# Side-chain substitutions in a nanobody against ferrous iron transport protein A

The site on ferrous iron transport protein A from Myxococcia posed a problem of mixed chemistry. Small and aliphatic side chains on its strands lay among loops bearing prolines and glutamates, so a binder had to cover nonpolar surface while accommodating charges and exposed backbone.

Target sequence: MPSASDSSAPTVALDSLRAGERAVIATVEAEGALAQRLADLGFLPGTPISLLRRAPLGDPISFWLRGCELCLRGREARTVRVLRS

Starting nanobody (VHH): QVQLQESGGGLVQAGGSLRLSCTVSGRTSSIVMIGWFRQAAGKGREFVAAMGWNADFTYHTDSVKGRFTISKDSAKNTMYLQMNSLKPEDTAVYYCAHLGPTGGRNLEEAFANWGQGTQVTVSS

Backbone model:
Amino acid sequence: MPSASDSSAPTVALDSLRAGERAVIATVEAEGALAQRLADLGFLPGTPISLLRRAPLGDPISFWLRGCELCLRGREARTVRVLRS
Amino acid sequence: QVQLQESGGGLVQAGGSLRLSCTVSGRTSSIVMIGWFRQAAGKGREFVAAMGWNADFTYHTDSVKGRFTISKDSAKNTMYLQMNSLKPEDTAVYYCAHLGPTGGRNLEEAFANWGQGTQVTVSS
């Protein structure tokens, strides 16, 4: 059954967080090389993450993950779905 | 091989309380998170709450915040959902499931090893 769960889903895109907001990674919608790179960087289910800051135009975005600061482009970050704390 | 078993459902009047249990057995080392879902008659499954198995994190969907609390007893390998101030719209079959390290494309697909469910009925 497709559909209605998307409009009521509890997750939000990682790039929609505000600065300082904390969350936990739930799923990654990316495919192919991006999915593999995100997994290699530690974007895995259950991983705590917080948005640190955005560049002035909103892209790229810095995150705190597993003791490191990492940057993603907005289009990359939106493939990561998170649960807000 | 992870097995999950729900218990604690029943009939309660609006305003009442129930505590659901999700008892976990088998190879628990693969568990990242335990989540509770519910399904009202004729509707899809709705994600309700989740808690990290070994990490200190919790989530509650907006409609249950302040009323439902998820917790665990590690000695008993059991995750609890304390449901207070129950409303008729909380009536559903409640399921627990676990999220492993690989996850999935969406939240419901990412959770696995669903229990058989426990009926919660809230009368007005």

Residues were numbered sequentially along each chain, without an antibody numbering scheme. All structures and binding outcomes were computational estimates, and none was measured. Each mutant was built from the best design so far, the incumbent, and compared with it.

Initially, binder Phe47 in the framework and Phe57 and Tyr59 in CDR2 together covered target Pro10, Val24 and Leu83. From CDR3, Leu99 met target Pro45, Leu107 met target Pro10 and Thr11, and Arg105 formed a salt bridge with target Glu31.

## 1. T102G

T102G yielded a binder predicted to grip the target less firmly than the starting design. Binder Thr102, in CDR3, had only grazed target Pro45, and the mutant could not be placed reliably. So small a contact did not explain the loss, although glycine may have loosened the loop.

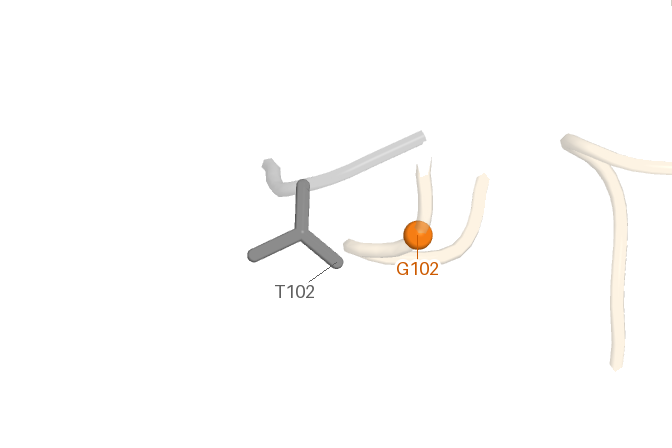
T102G laid onto the earlier pose, with the old side chain gray and the new orange; target residues, blue in close-ups, are too distant to appear. Dashes in these pictures mark polar contacts in a single prediction; the text goes by what most predictions agree on, which may be fewer bonds.

## 2. F57P, T58V, P101L

For F57P, T58V and P101L, the predicted outcome was a loss of affinity, with no dependable pose. Binder Phe57 had rested against target Val24 and Leu83, whereas Thr58 and Pro101 had only brushed target Ser85 and Pro45, respectively. Losing the aromatic ring was a plausible cause, but it was not tested separately.

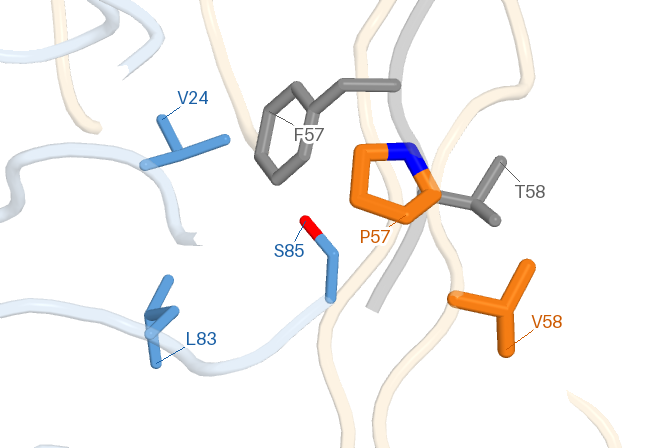
F57P and T58V with target Val24, Leu83 and Ser85.

## 3. G52L, L107F

The predicted affinity of the G52L, L107F mutant came out ahead of the incumbent's. In CDR2, Gly52 had made no steady contact, whereas leucine reached target Val24. In CDR3, Phe107 kept the leucine's contacts with target Pro10 and Thr11 and added Ala26 and Leu83. Binder Phe57 also gained target Arg84 and Ser85. Both larger side chains probably buried more nonpolar surface, although their shares could not be separated. Both were carried forward.

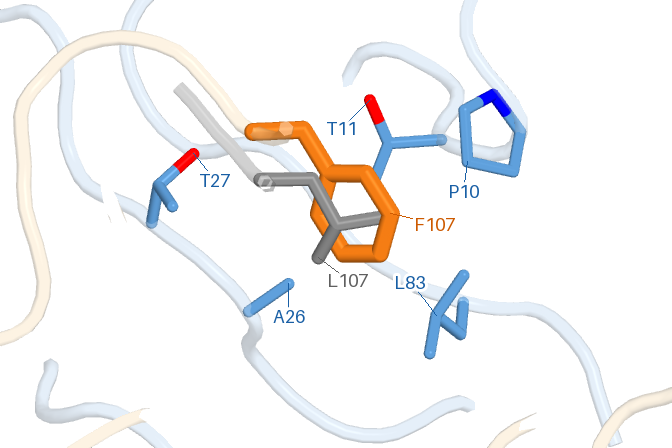
L107F with target Pro10, Thr11, Ala26, Thr27 and Leu83.

## 4. G103T

G103T gave a binder expected to hold the target about as firmly as the incumbent. Binder Gly103 had skimmed target Pro45, while threonine settled against both Pro45 and Val28. The added contact brought no evident benefit, and the incumbent was kept.

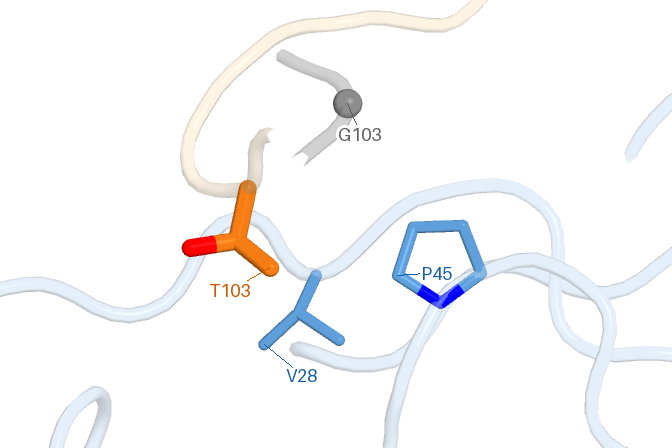
G103T with target Val28 and Pro45, the old binder laid onto the new pose.

## 5. L99N

For L99N, the prediction was a large loss of affinity. Binder Leu99 had lain against target Pro45, and the mutant had no credible pose. Asparagine is close to leucine in size, but its amide needs hydrogen-bond partners that a proline ring cannot offer. This suggested that the contact depended on nonpolar character.

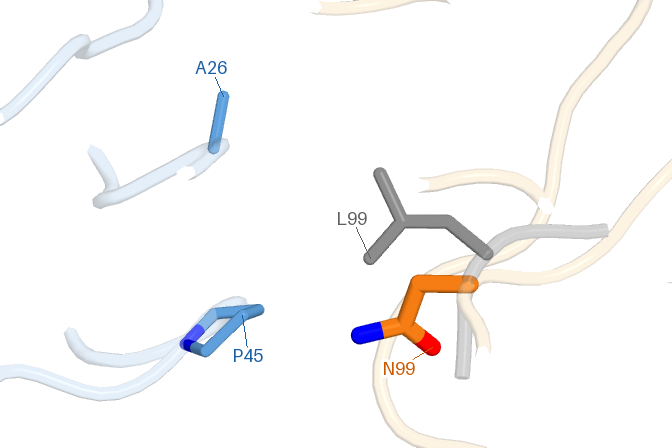
L99N with target Ala26 and Pro45.

## 6. L52R, A110Q

The computed affinity of the L52R, A110Q mutant fell far behind the incumbent's, and its placement was uncertain. Binder Leu52 had covered target Val24, while Ala110 in CDR3 had scarcely reached target Thr27. A charged group beside the valine may have been costly to bury, though the larger glutamine could also have contributed.

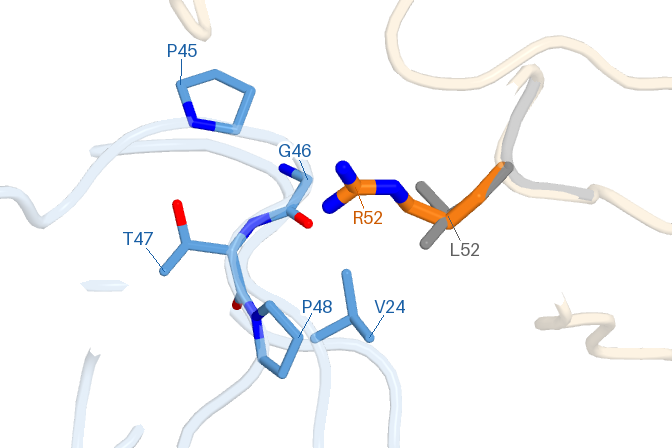
L52R laid onto the earlier pose, with target Val24, Pro45, Gly46 and Pro48.

## 7. L52A, G103D, G104N

L52A, G103D and G104N yielded a binder predicted to grip far less firmly, with no trustworthy pose. Alanine shortened the side chain that had reached target Val24. Binder Gly103 had been marginally in contact with target Pro45, and Gly104 with target Thr27 and Val28. Lost packing, an aspartate near nonpolar surface or altered loop geometry could each have been responsible.

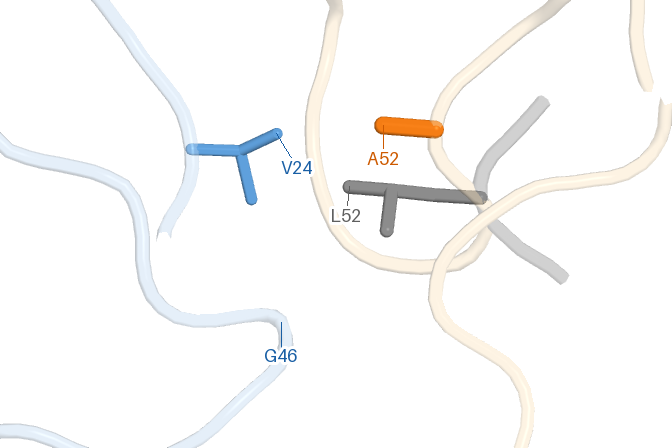
L52A with target Val24 and Gly46.

## 8. L52Q, F57V, R105Y

For L52Q, F57V and R105Y, the predicted outcome was a steep drop in affinity, and no pose was convincing. Binder Leu52 and Phe57 had shared target Val24, with Phe57 extending to Leu83, Arg84 and Ser85. Binder Arg105 had hydrogen-bonded to the target Glu29 backbone and paired with Glu31. Nonpolar coverage and a complementary charge were given up together, so their costs could not be distinguished.

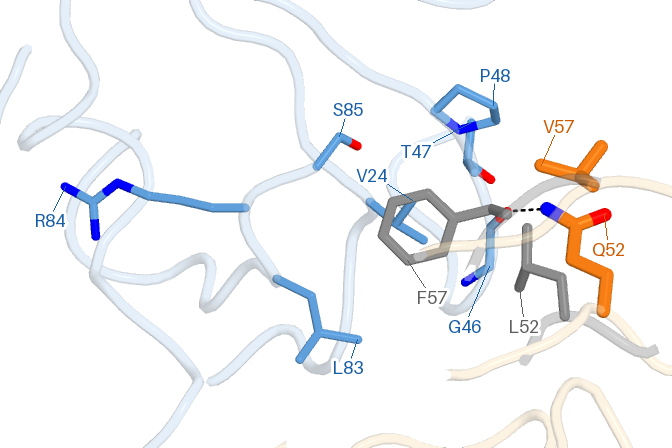
F57V and L52Q with target residues including Val24, Leu83, Arg84 and Ser85.

## 9. P101M, G104K, F107N

The modelled affinity of the P101M, G104K, F107N mutant came out far behind, without a reliable pose. Binder Pro101 and Gly104 had been peripheral, but Phe107 had spanned target Pro10, Thr11, Ala26 and Leu83. A small amide seemed a poor replacement for a ring on that largely nonpolar patch, although the other substitutions could not be excluded.

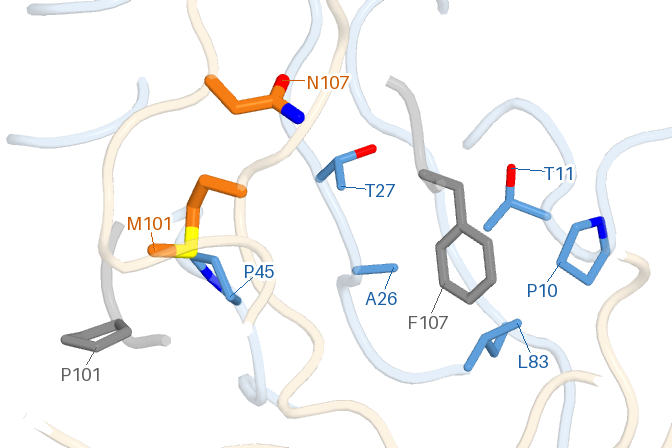
F107N and P101M laid onto the earlier pose, with target Pro10, Thr11, Ala26, Pro45 and Leu83.

## 10. F57L, P101W, R105I

F57L, P101W and R105I produced a binder expected to hold far less firmly, and its position was unresolved. Leucine offered less surface than binder Phe57 had spread over target Val24 and Leu83, tryptophan added bulk near target Pro45, and isoleucine could not pair with target Glu31. Hydrophobic side chains alone were apparently insufficient, though no single cause was isolated.

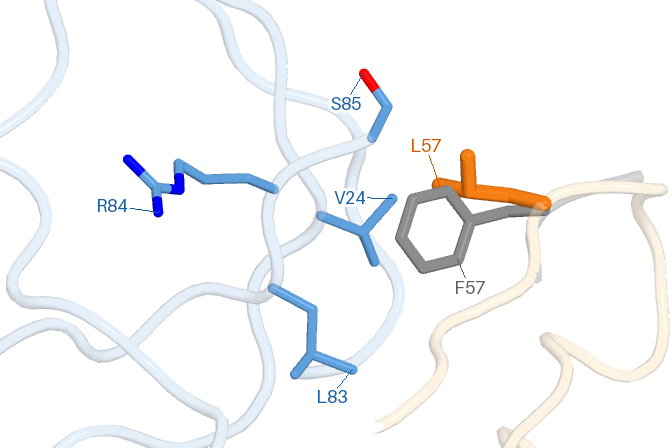
F57L laid onto the earlier pose, with target Val24, Leu83, Arg84 and Ser85.

## 11. M33L, L52G, F107L

For M33L, L52G and F107L, the prediction was a severe loss of affinity, with no secure pose. The mutant restored the starting residues at binder positions 52 and 107, which had given less coverage of target Val24, Ala26 and Leu83. It also replaced Met33 in CDR1, another partner of target Leu83, with a branched side chain. The combination probably thinned the nonpolar interface.

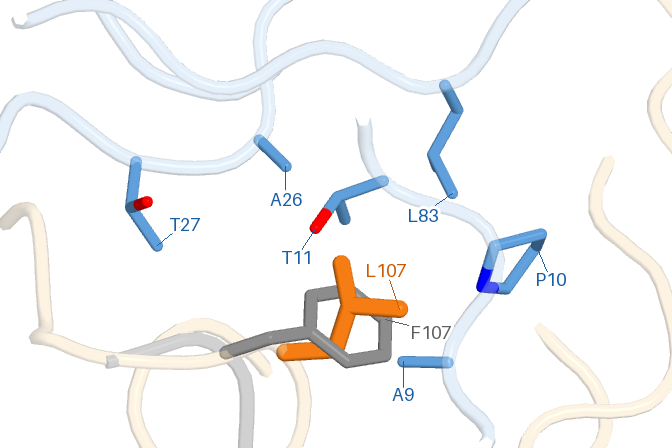
F107L with target residues including Pro10, Thr11, Ala26 and Leu83.

## 12. Y59H

The predicted affinity of the Y59H mutant came out ahead of the incumbent's. Binder Tyr59 had leaned on target Pro10 and Leu83. Histidine gave up Pro10, kept Leu83 and hydrogen-bonded to the target Arg84 backbone. Elsewhere, binder Arg105 gained packing against target Glu29 and a hydrogen bond from its own backbone to target Thr27. The compact imidazole appeared to suit a strand offering both a nonpolar side chain and a free backbone group. Y59H was carried forward.

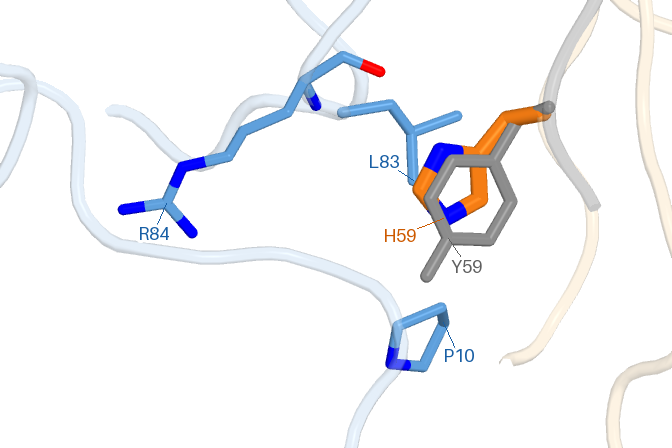
Y59H with target Pro10, Leu83 and Arg84.

## 13. H59Y, F107L

H59Y and F107L yielded a binder predicted to grip less firmly than the incumbent. Binder Tyr59 regained target Pro10 but lost the bond to Arg84, and Leu107 kept target Pro10 and Thr11 but no longer reached Ala26 or Leu83. Binder Arg105 also lost its hydrogen bonds to target Thr27 and Glu29. The result was consistent with the earlier gains, without isolating the role of position 107.

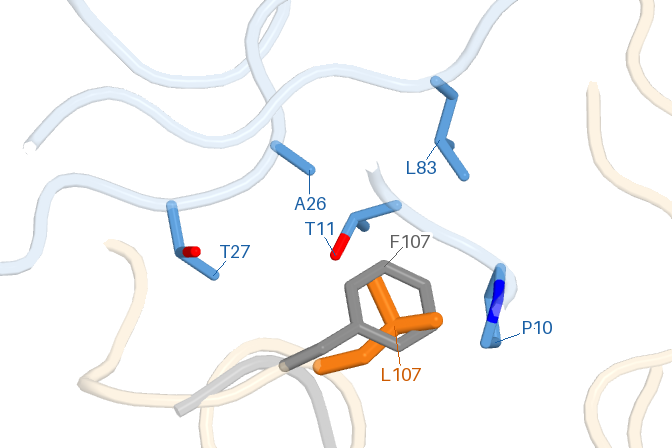
F107L with target Pro10, Thr11, Ala26, Thr27 and Leu83.

## 14. F107Y

For F107Y, the predicted outcome was a large loss of affinity, and the mutant could not be positioned with confidence. Tyrosine added only a hydroxyl to the binder ring that had fitted among target Pro10, Thr11, Ala26 and Leu83. That patch probably lacked either room or a hydrogen-bond partner for it.

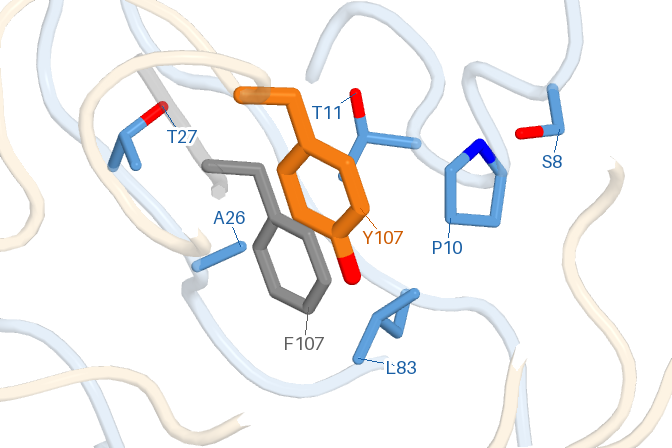
F107Y with target residues including Pro10, Thr11, Ala26 and Leu83.

## 15. V32T, G103T, G104R

The computed affinity of the V32T, G103T, G104R mutant surpassed the incumbent's. In CDR1, the contact at position 32 moved from target Pro45 to Gly46. In place of the glycines' glancing contacts, binder Thr103 lay against target Val28 and Arg104 formed a backbone-to-backbone hydrogen bond with it. Binder Met33, Phe47 and Phe57 gained target Val24, Leu83 and Ala23, respectively, while Leu52 lost target Gly46 and Arg105 lost its bond to target Thr27.

Replacing the glycines may have steadied CDR3 against the strand. G103T alone had been neutral in an earlier background, and no substitution could be credited individually. All three were carried forward.

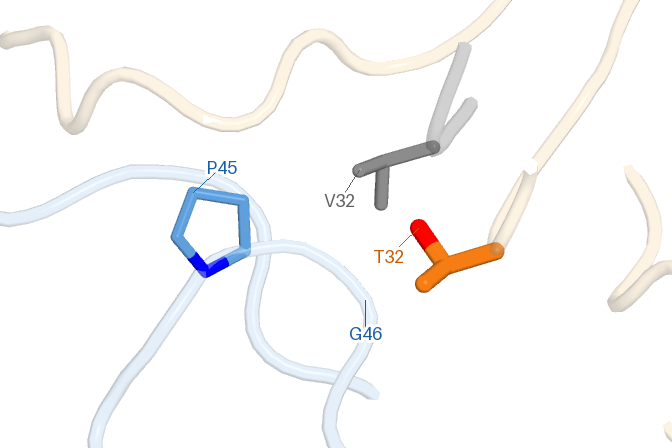
V32T with target Pro45 and Gly46.

## 16. H59V

H59V gave a binder expected to hold less firmly than the incumbent. Valine touched target Pro10 and Leu83, but its side chain could not replace histidine's hydrogen bond to the Arg84 backbone. The pose shifted, and despite new contacts elsewhere, binder Met33 and Phe47 left target Leu83 and Thr103 left target Val28. As with tyrosine, packing without that bond appeared less favorable.

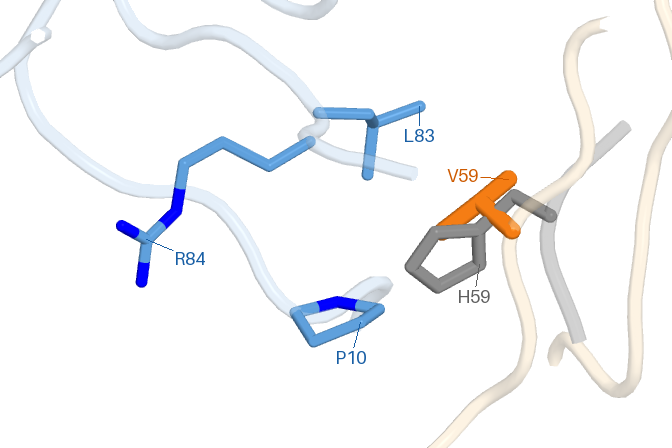
H59V with target Pro10, Leu83 and Arg84.

## 17. P101L, T103M, F107Y

For P101L, T103M and F107Y, the prediction was a sharp fall in affinity, with no dependable pose. Binder Pro101 had only skirted target Pro45, and Thr103 had contacted target Val28. F107Y again brought a hydroxyl to the patch around target Ala26 and Leu83. Its earlier effect alone could have accounted for this result, leaving the other substitutions unresolved.

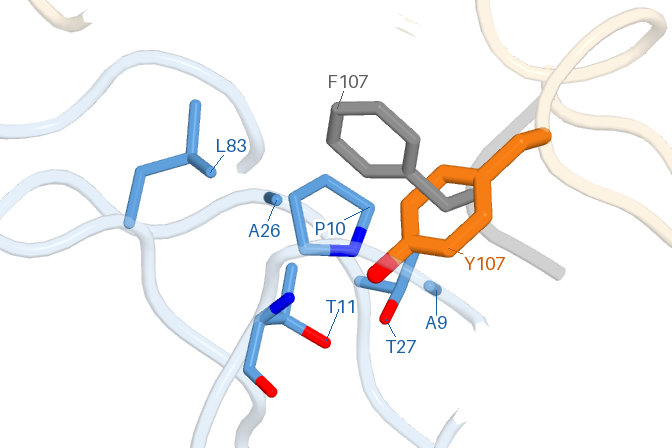
F107Y laid onto the earlier pose, with target residues including Pro10, Thr11, Ala26 and Leu83.

## 18. F57V, P101M, R104Y

The modelled affinity of the F57V, P101M, R104Y mutant came out far behind the incumbent's, and its pose was doubtful. Valine was probably too small to match binder Phe57, which had spanned target Ala23, Val24 and Leu83 through Ser85. Tyrosine could in principle have kept Arg104's backbone bond to target Val28, but it or the loss of Pro101 may have reshaped CDR3.

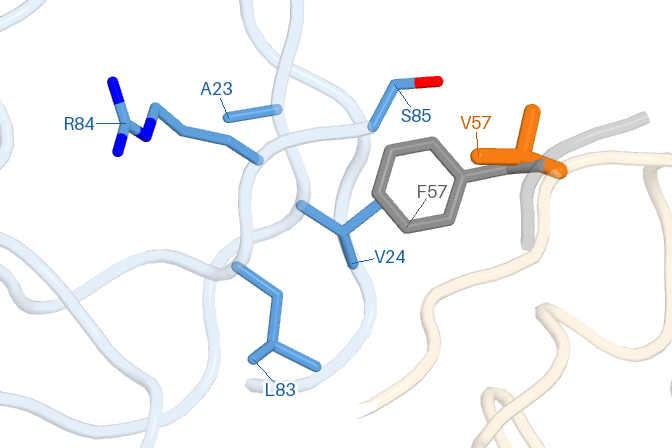
F57V laid onto the earlier pose, with target Ala23, Val24, Leu83, Arg84 and Ser85.

## Final design and requirements of the site

The best design was mutant 15, carrying V32T, G52L, Y59H, G103T, G104R and L107F. Its predicted affinity was far higher than that of the starting design, and its interface was modelled with confidence.

Final sequence: QVQLQESGGGLVQAGGSLRLSCTVSGRTSSITMIGWFRQAAGKGREFVAAMLWNADFTHHTDSVKGRFTISKDSAKNTMYLQMNSLKPEDTAVYYCAHLGPTTRRNFEEAFANWGQGTQVTVSS

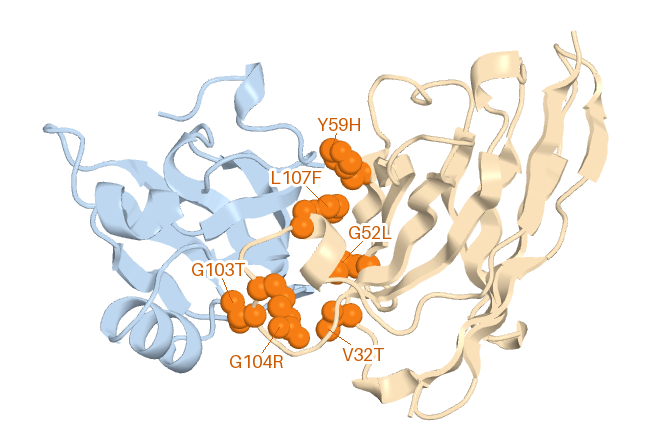
The final complex, with the target pale blue, the binder pale orange and side chains that differ from the start as orange spheres.

The predictions favored broad nonpolar coverage of target Pro10, Val24, Ala26 and Leu83, supplied by binder Met33, Phe47, Leu52, Phe57 and Phe107, with Leu99 against target Pro45. Single substitutions gave the clearest evidence, supporting a nonpolar side chain at binder position 99, a ring without a hydroxyl at 107, and at 59 a histidine able to reach the target Arg84 backbone.

Around this core, the favored design placed small threonines at binder positions 32 and 103 against target Gly46 and Val28, the backbone of Arg104 against that of target Val28, and the positive charge of Arg105 beside target Glu29 and Glu31.

The predictions argued against asparagine at binder position 99, tyrosine at 107, and tyrosine or valine at 59. Shrinking Leu52 or Phe57, making position 52 polar, and replacing Pro101 or Arg105 were also disfavored, though less certainly, because those changes were only tested in combination with others.